Client: My target is the bacterial copper resistance protein CopC: MTAIAVTLITIPRVASAHAVLMRSLPAANSTVHGPDVPVTIQFNSRVDSARSTLLLSMPGGEAKPLVLEKQTAPDTLTTHATQLTPGKYAIRWQVLATDGHITRGQISFAVQ

My starting binder is this nanobody: EVQLVESGGGVVQPGGSLRLSCAASGSITSFHEMAWYRQAPGKQRELVALIMSSGVTYSADSVKGRFTISRVNAKDTVYLQMNSLRPEDTALYYCYMQTITSRGWVDYWGQGTLVTVSS

Co-folded model of the target and the binder:
């Protein structure tokens, strides 16, 4: 009897209350014009800017905190990245979701 | 390299109190976020309480009103005051601290201190 091993690749779906990135400006993997880039990040649920952090990762690998604007929508964080030169960037985000979980992600984009 | 050492765990009856301490080997004023997590057997690790460098705090709904996170910068120590303890609070409690460097976030974890609430 030859046993056939089936490798199942499962993507965890059980943490439905975690913050999920719904859309962003800049959109993931997009190219935008600088030097000032407005940033909008919308989640599937409420996030609290006072307990959230955005970092801008720059072409040299350095990361700097972005100052969050006062929220006008409970599921949305906004800021501006200023004085950007052409190159590849990422917005790295960390948010505290309503279920108490801290979730991280990133949004890559380029400036031309 | 920063090390975190938790203490103050033990066995306590329901309704009792404990204070957990997390001593850092470096200055806690350099951390952006400090927190306590817990993990009960067979469960995922969950956030219990946090304090941001700004002083803003959060407590999980399951412990709100019973647990209080605090810090004393001069002692490089973060505390969790646990009151009105319940059997469901039984878990391994972990200290967590996060700093932001030029390379991004750096996370530090303690090894945990056990809290058992039983009659």
């Amino acid at each position: 009897m030859t046993a056939i091993a089936v490798t199942l690749i499962t993507i965890p779906r059980v943490a439905s209350a975690h913050a999920v990135l719904m859309r962003s400006l800049p959109a993931a993997n997009s190219t935008v014009h600088g030097p000032d880039v407005p940033v909008t990040i919308q989640f599937n649920s409420r996030v609290d800017s006072a307990r959230s952090t955005l970092l801008l990762s720059m072409p040299g690998g350095e990361a700097k905190p972005l100052v969050l604007e006062k929220q006008t929508a409970p599921d949305t964080l906004t800021t501006h990245a200023t004085q950007l030169t052409p190159g590849k960037y990422a917005i790295r985000w960390q948010v505290l979701a309503t279920d108490g979980h801290i979730t991280r992600g990133q949004i890559s984009f380029a400036v031309q | 390299e920063v090390q975190l050492v938790e203490s103050g765990g033990g066995v306590v009856q329901p309704g009792g109190s404990l204070r957990l301490s997390c001593a850092a080997s470096g200055s806690i004023t350099s951390f952006h976020e400090m927190a306590w997590y817990r993990q009960a057997p067979g469960k995922q690790r969950e956030l219990v309480a946090l304090i941001m460098s700004s002083g803003v705090t959060y407590s999980a709904d399951s412990v709100k009103g019973r647990f209080t996170i605090s810090r004393v910068n001069a002692k490089d120590t973060v505390y969790l005051q646990m009151n009105s303890l319940r059997p469901e609070d039984t878990a391994l409690y972990y200290c967590y601290m996060q700093t932001i460097t030029s390379r991004g976030w750096v996370d530090y974890w303690g090894q945990g201190t056990l809290v058992t609430v039983s009659s």

How does it sit?

Consultant: Every structure and outcome here is a prediction, with no measurement behind it. Numbering runs sequentially along each chain, not by an antibody scheme.

The binder's CDR3 lies across the target's strands. Its Trp105 rests on the target's Thr53, Leu55, Arg92, Trp93, Gln94 and Arg104, and its Asp107 forms a salt bridge with that Arg104. CDR1 hydrogen-bonds to the target's Thr53 and Gln94, while CDR2 gathers around the target's helical Arg51.

Client: Each step swaps binder residues in the parent, the best design so far. What does H32N+T57D do?

Consultant: His32 hydrogen-bonds to the target's Thr53, and Thr57 has a backbone hydrogen bond to the target's Arg51. The modelled interaction gets much stronger. Asn32 and Asp57 keep those bonds, and the binder's Met52 now packs on Arg51. So small a change in contacts hardly explains the gain, and neither swap can be credited alone. This becomes the parent.

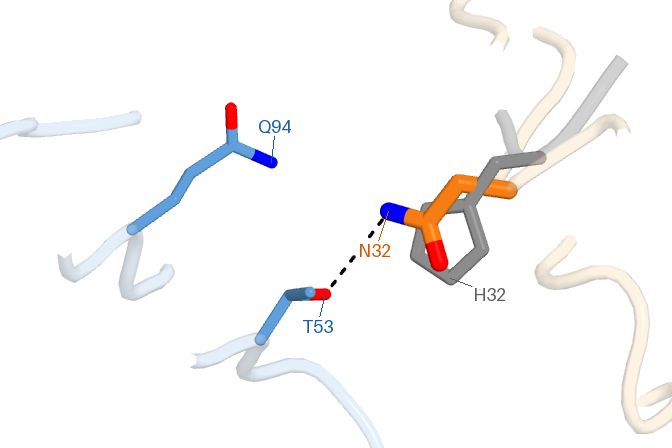
H32N near the target's Thr53 and Gln94, with the old side chain gray, the new one orange and target residues blue. The close-ups each come from a single predicted structure, whose polar contacts are dashed; the text follows the consensus of the predictions, so the two can differ.

Client: What about G104E?

Consultant: The binder's Gly104 only grazes the target's Leu55, Ala63 and Arg92. With glutamate, the modelled interface deteriorates sharply, leaving no reliable pose. The loop probably needs glycine's small size or backbone flexibility here.

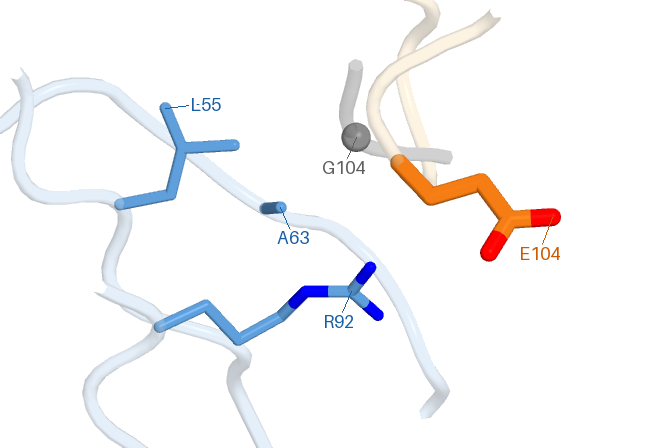
G104E with the target's Leu55, Ala63 and Arg92.

Client: And L50F+D57T?

Consultant: Leu50 brushes the target's Leu96 and Ile102, and Asp57 has the backbone bond to Arg51. This pair is far less likely to bind, by the model, and finds no convincing placement. The ring may crowd the interface, or the lost acid may matter.

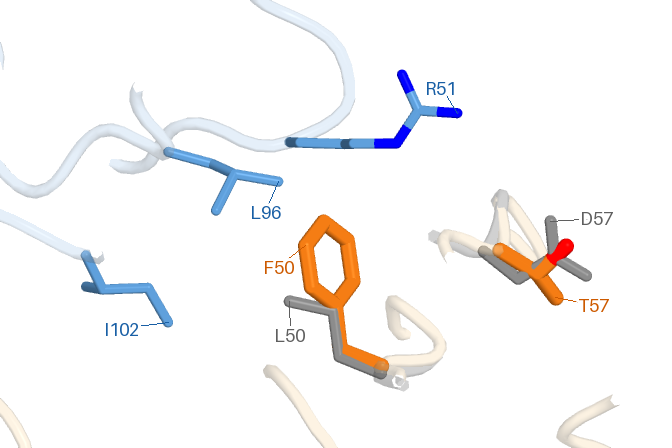
L50F+D57T laid onto the parent's pose, with the target's Arg51, Leu96 and Ile102.

Client: How does I100L+S102D fare?

Consultant: The binder's Ile100 packs on the target's Leu55 and Pro65, while its Ser102 bonds backbone to backbone with the target's Ala63. The modelled interaction gets much weaker, and the pose becomes uncertain. Leucine may fit differently, or the target's nearby Glu62 may repel the aspartate.

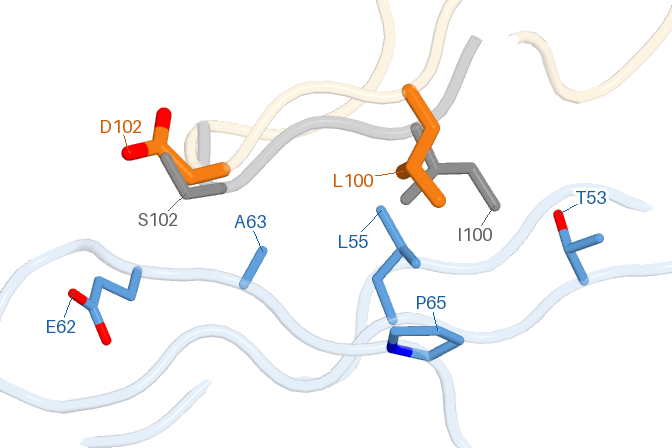
I100L+S102D with the target's Thr53, Leu55, Glu62, Ala63 and Pro65.

Client: What happens with D57T+D107E?

Consultant: Asp57 has its backbone bond to the target's Arg51, and Asp107 pairs with the target's Arg104. The modelled interface deteriorates. Both contacts survive, but the binder's Asn32 loses its bond to Thr53. Perhaps the longer glutamate shifts the binder, although the threonine could also be responsible.

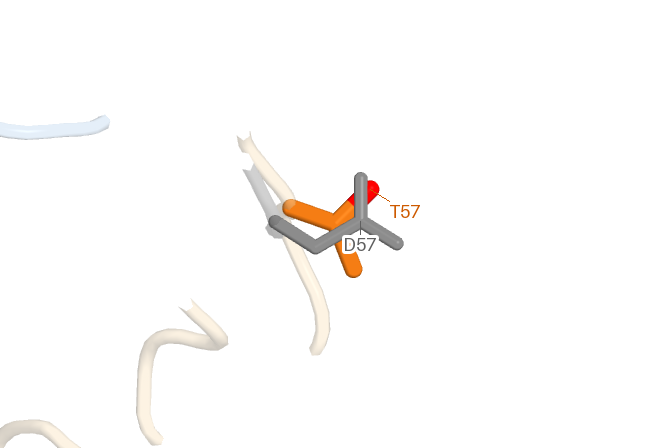
D57T, with no target residue close enough to be drawn.

Client: What does V56I do?

Consultant: Val56 leans on the target's Ala50 and Arg51. Isoleucine leaves the design less likely to bind, by the model. It touches the same two residues, so the contacts offer no explanation.

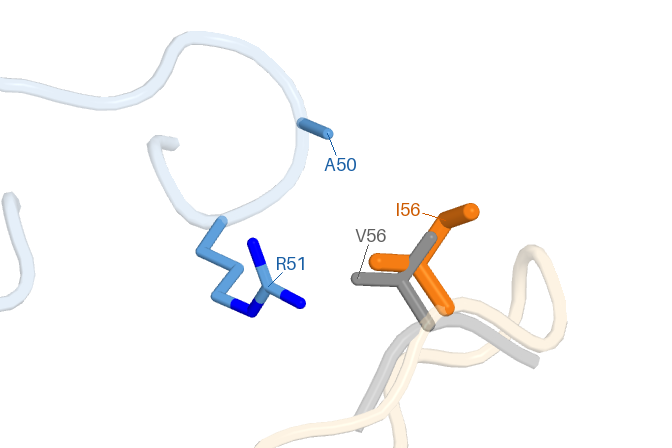
V56I beside the target's Ala50 and Arg51.

Client: And E33D+D107S?

Consultant: Glu33 hydrogen-bonds to the target's Gln94, and Asp107 holds the salt bridge to the target's Arg104. The modelled interaction weakens greatly, with no dependable pose. Serine cannot supply the charge, and the shorter aspartate may fall short of Gln94, so either could contribute.

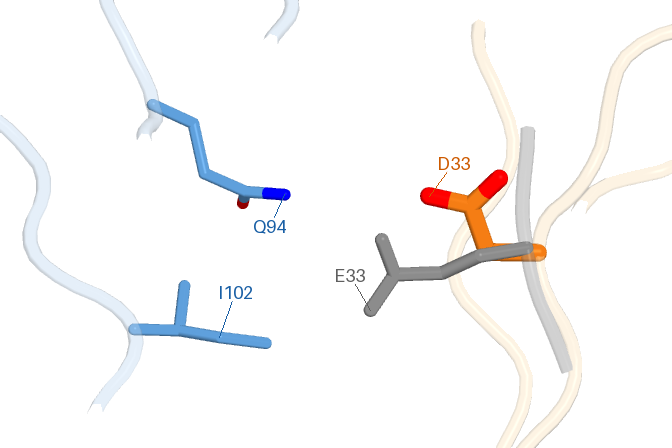
E33D laid onto the parent's pose, with the target's Gln94 and Ile102.

Client: What about D107V by itself?

Consultant: This replaces only the acid facing the target's Arg104. The modelled interface deteriorates severely, and no trustworthy pose remains. As a lone swap, it suggests that the salt bridge is an anchor that a nonpolar side chain cannot replace.

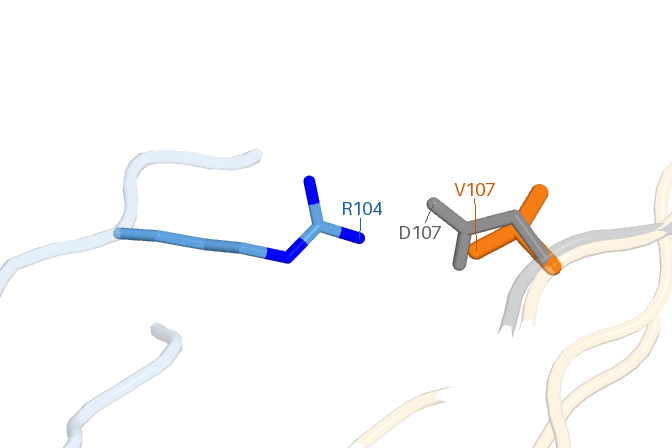
D107V beside the target's Arg104.

Client: And E33M by itself?

Consultant: Glu33 supplies a hydrogen bond to the target's Gln94. With methionine, the modelled interaction gets stronger. That bond goes, and Met33 packs on the target's Ile102 instead. A flexible nonpolar chain probably suits this greasy spot better than an acid, which is costly to strip of water. This is the new parent.

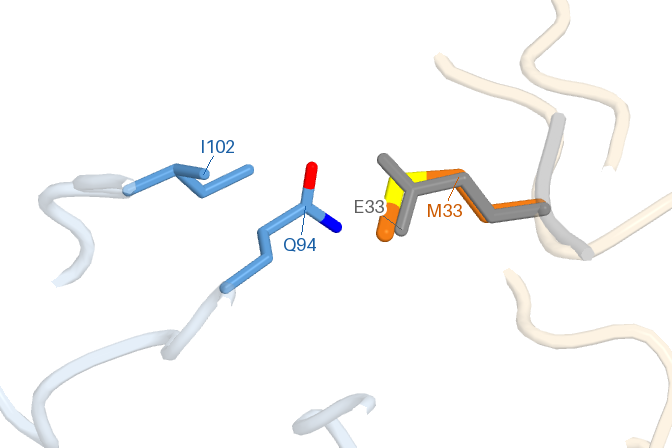
E33M with the target's Gln94 and Ile102.

Client: How does M52V+G104L fare?

Consultant: Met52 packs on the target's Arg51, and Gly104 lightly touches the target's Leu55, Ala63 and Arg92. The design is much less likely to bind, by the model. Val52 merely skims the target's Ala50, and Leu104 skims Leu55. The binder's Arg103 gains the target's Gly61, but its Val56, Asp57 and Ile100 each lose a contact. Valine may be too short, and leucine may displace the loop.

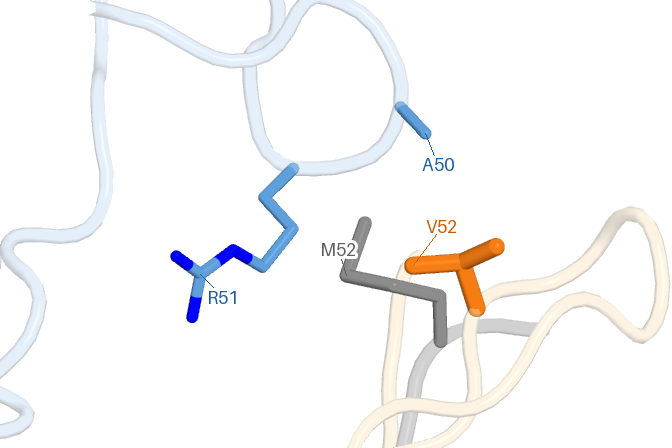
M52V near the target's Ala50 and Arg51.

Client: What about Y58E+T99L?

Consultant: In the parent, Tyr58 packs on the target's Leu96 and Gly100, while Thr99 has no steady partner. The modelled interface improves. Glu58 packs against the target's Arg51 and forms a salt bridge with it, despite lying near the target's acidic Asp48. The binder's Met33 reaches Leu96, and its Tyr37 packs on Gly100 and bonds to that backbone, while its Val56 and Asp57 let go of Arg51.

The charge pair is a plausible cause, since Leu99 has no steady contact either, but the swaps are not separated. Both carry forward.

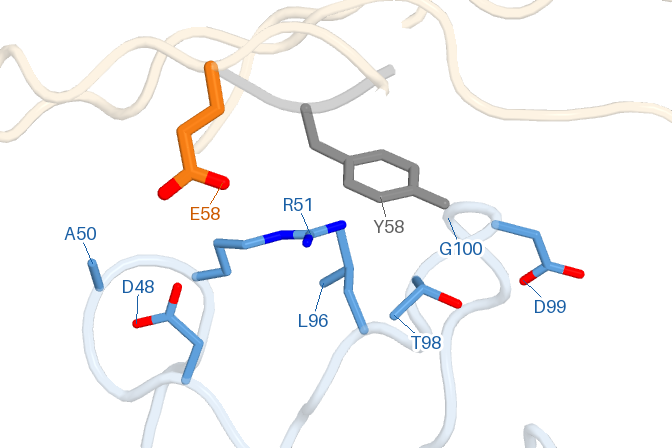
Y58E with the target's Asp48, Ala50, Arg51, Leu96, Asp99 and Gly100.

Client: What does W105Q do?

Consultant: Trp105 covers the target's Thr53, Leu55, Arg92, Trp93, Gln94 and Arg104. The modelled interaction becomes far weaker, and the binder has no credible placement. Glutamine presumably cannot replace the broad, flat ring spanning these strands.

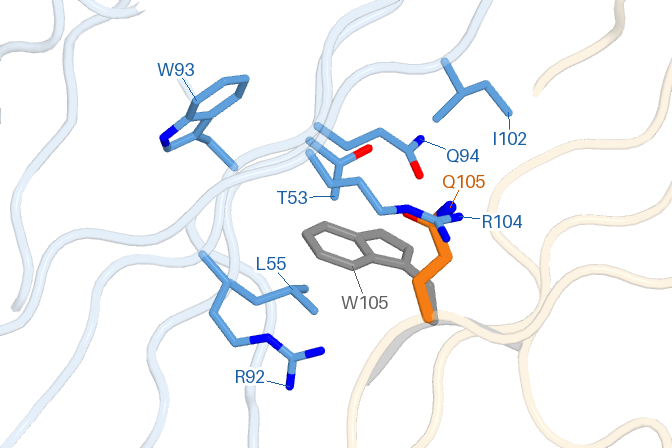
W105Q laid onto the parent's pose, with the target's Thr53, Leu55, Arg92, Trp93, Gln94, Ile102 and Arg104.

Client: And S102R?

Consultant: Ser102 bonds through its backbone to the target's Ala63. The modelled interface is about as good as before. Arg102 keeps that bond and adds packing on the target's Glu62, with no evident benefit. A backbone contact can probably tolerate some side-chain variety. The parent stays.

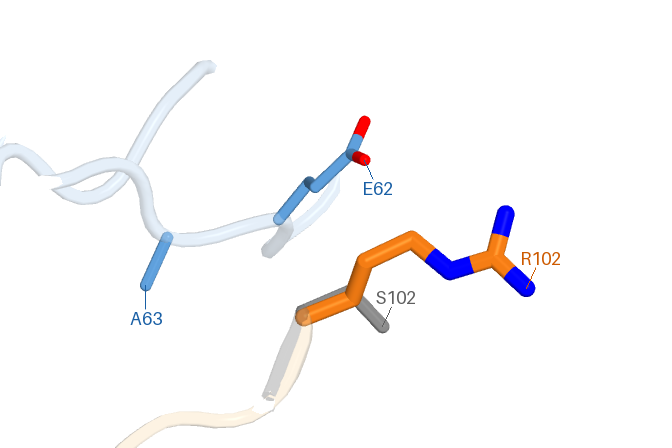
S102R beside the target's Glu62 and Ala63.

Client: What happens with N32Q+L50K?

Consultant: Asn32 hydrogen-bonds to the target's Thr53, and Leu50 now packs on the target's Arg51. The modelled interaction gets weaker. Gln32 hardly reaches Thr53, which bonds to the binder's Trp105 instead. Lys50 moves to the target's Leu96, the binder's Met52 leaves Arg51, and its Glu58 is no longer near Asp48. Glutamine may be too long, or lysine's charge unwelcome near Arg51.

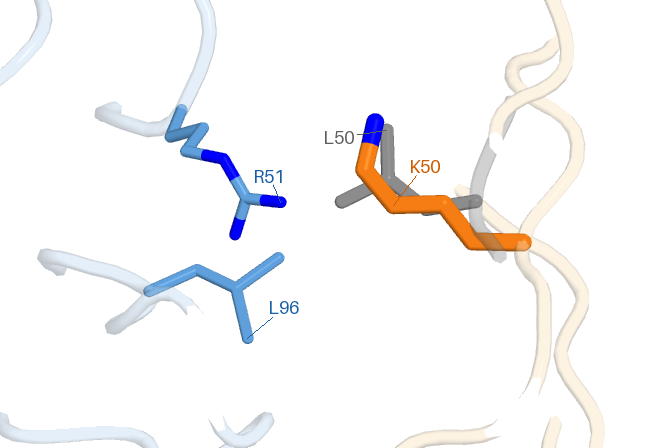
L50K with the target's Arg51 and Leu96.

Client: How about I100V+D107I?

Consultant: Ile100 rests on the target's Leu55 and Pro65, and Asp107 pairs with the target's Arg104. By the model, the variant is far less likely to bind, and its pose is unresolved. Losing the acid could be enough, judging from D107V, so this says little about Val100.

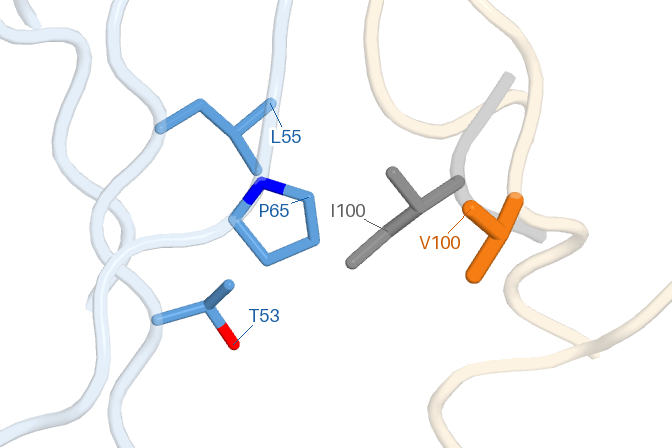
I100V laid onto the parent's pose, with the target's Thr53, Leu55 and Pro65.

Client: And M52K+E58Y?

Consultant: Met52 and Glu58 both pack on the target's Arg51, with Glu58 adding the salt bridge near Asp48. The modelled interface deteriorates. Lys52 hydrogen-bonds to the target's Thr53 and Ser52 backbone, and Tyr58 packs on the target's Arg51, Leu96 and Gly100. The binder's Met33 loses Leu96, and its Leu50 loses Arg51. The new contacts apparently cannot make up for the lost salt bridge and packing.

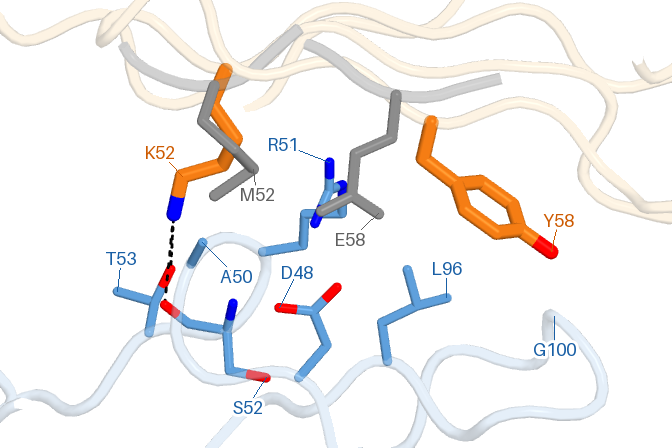
M52K+E58Y with the target's Asp48, Ala50, Arg51, Ser52, Thr53, Leu96 and Gly100.

Client: What does L50F+Q98S do?

Consultant: Leu50 lies against the target's Arg51, and Gln98 hydrogen-bonds to the target's Gln94. Binding is less likely, by the model. Phe50 touches both Arg51 and Leu96, but Ser98 only brushes the target's Gln94 and Arg104. The binder's Met33, Leu47 and Tyr96 gain contacts, yet backbone bonds to the target's Asp99 and Ala63 disappear, as does packing on its Pro65. The ring may shift the binder, or serine may be too short.

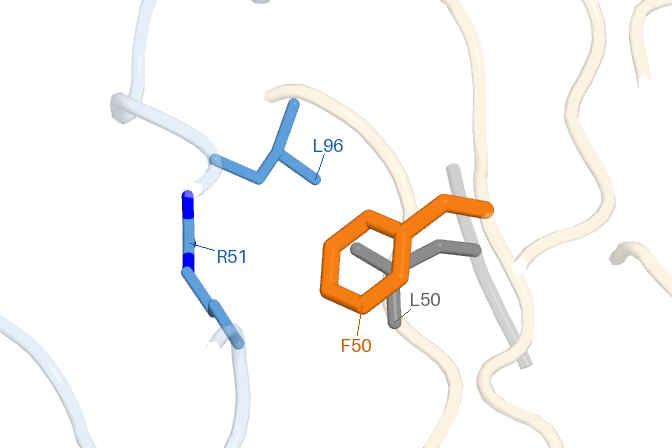
L50F with the target's Arg51 and Leu96.

Client: What about L50I+Y96L?

Consultant: Leu50 packs on the target's Arg51, and the binder's Tyr96 on the target's Ile102. The modelled interaction weakens. Ile50 turns to the target's Leu96, while the new leucine scarcely meets Ile102. The binder's Met33 moves from Leu96 to Ile102, and its Leu47 loses the backbone bond to the target's Asp99. Altered branching or the missing ring could each loosen the fit.

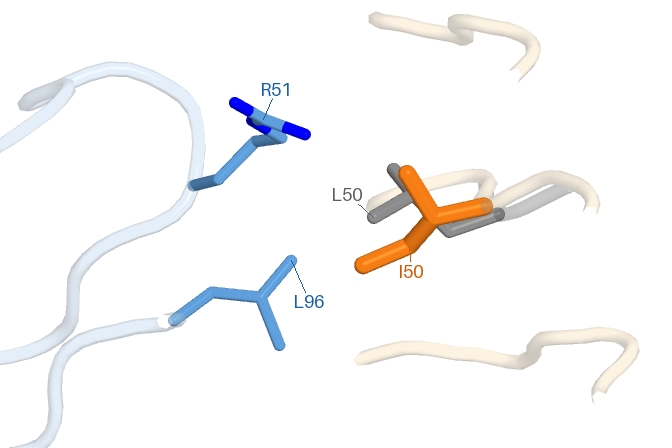
L50I with the target's Arg51 and Leu96.

Client: Which design is best overall?

Consultant: It is the one carrying H32N+E33M+T57D+Y58E+T99L: EVQLVESGGGVVQPGGSLRLSCAASGSITSFNMMAWYRQAPGKQRELVALIMSSGVDESADSVKGRFTISRVNAKDTVYLQMNSLRPEDTALYYCYMQLITSRGWVDYWGQGTLVTVSS

Its interface is confidently predicted, and it is far more likely to bind than the start, by the model.

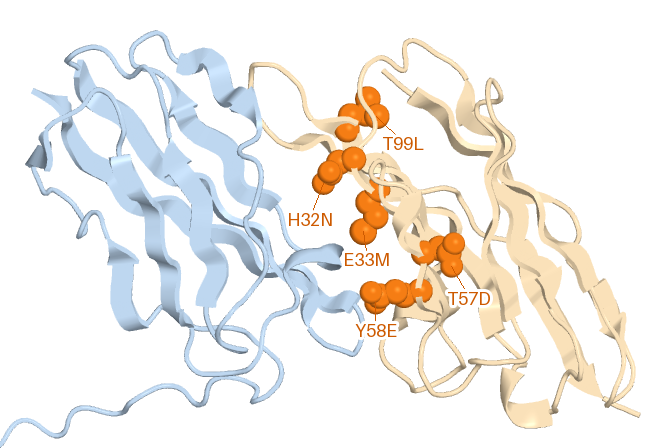
The final complex, with the target pale blue, the binder pale orange and side chains that differ from the start as orange spheres.

Client: So what does CopC want from a binder?

Consultant: The predictions favor a CDR3 with Trp105 spread over the strands, Asp107 paired with the target's Arg104, and glycine at binder position 104. Single swaps support all three. They also favor nonpolar Met33 by the target's Leu96 and Ile102, and valine over isoleucine at binder position 56.

Less certainly, because the swaps come in pairs, they favor acidic Glu58 and nonpolar Leu50 and Met52 around the target's Arg51, with Asp57 retained nearby. The same caution applies to the binder's polar Asn32 and Gln98, facing Thr53 and Gln94, its Ile100 on Leu55 and Pro65, and its aromatic Tyr96 on Ile102. Binder position 102 accepts serine or arginine.

On these predictions, avoid shrinking the tryptophan, removing the acid at 107 or enlarging the glycine, and be wary of lysine near the target's Arg51.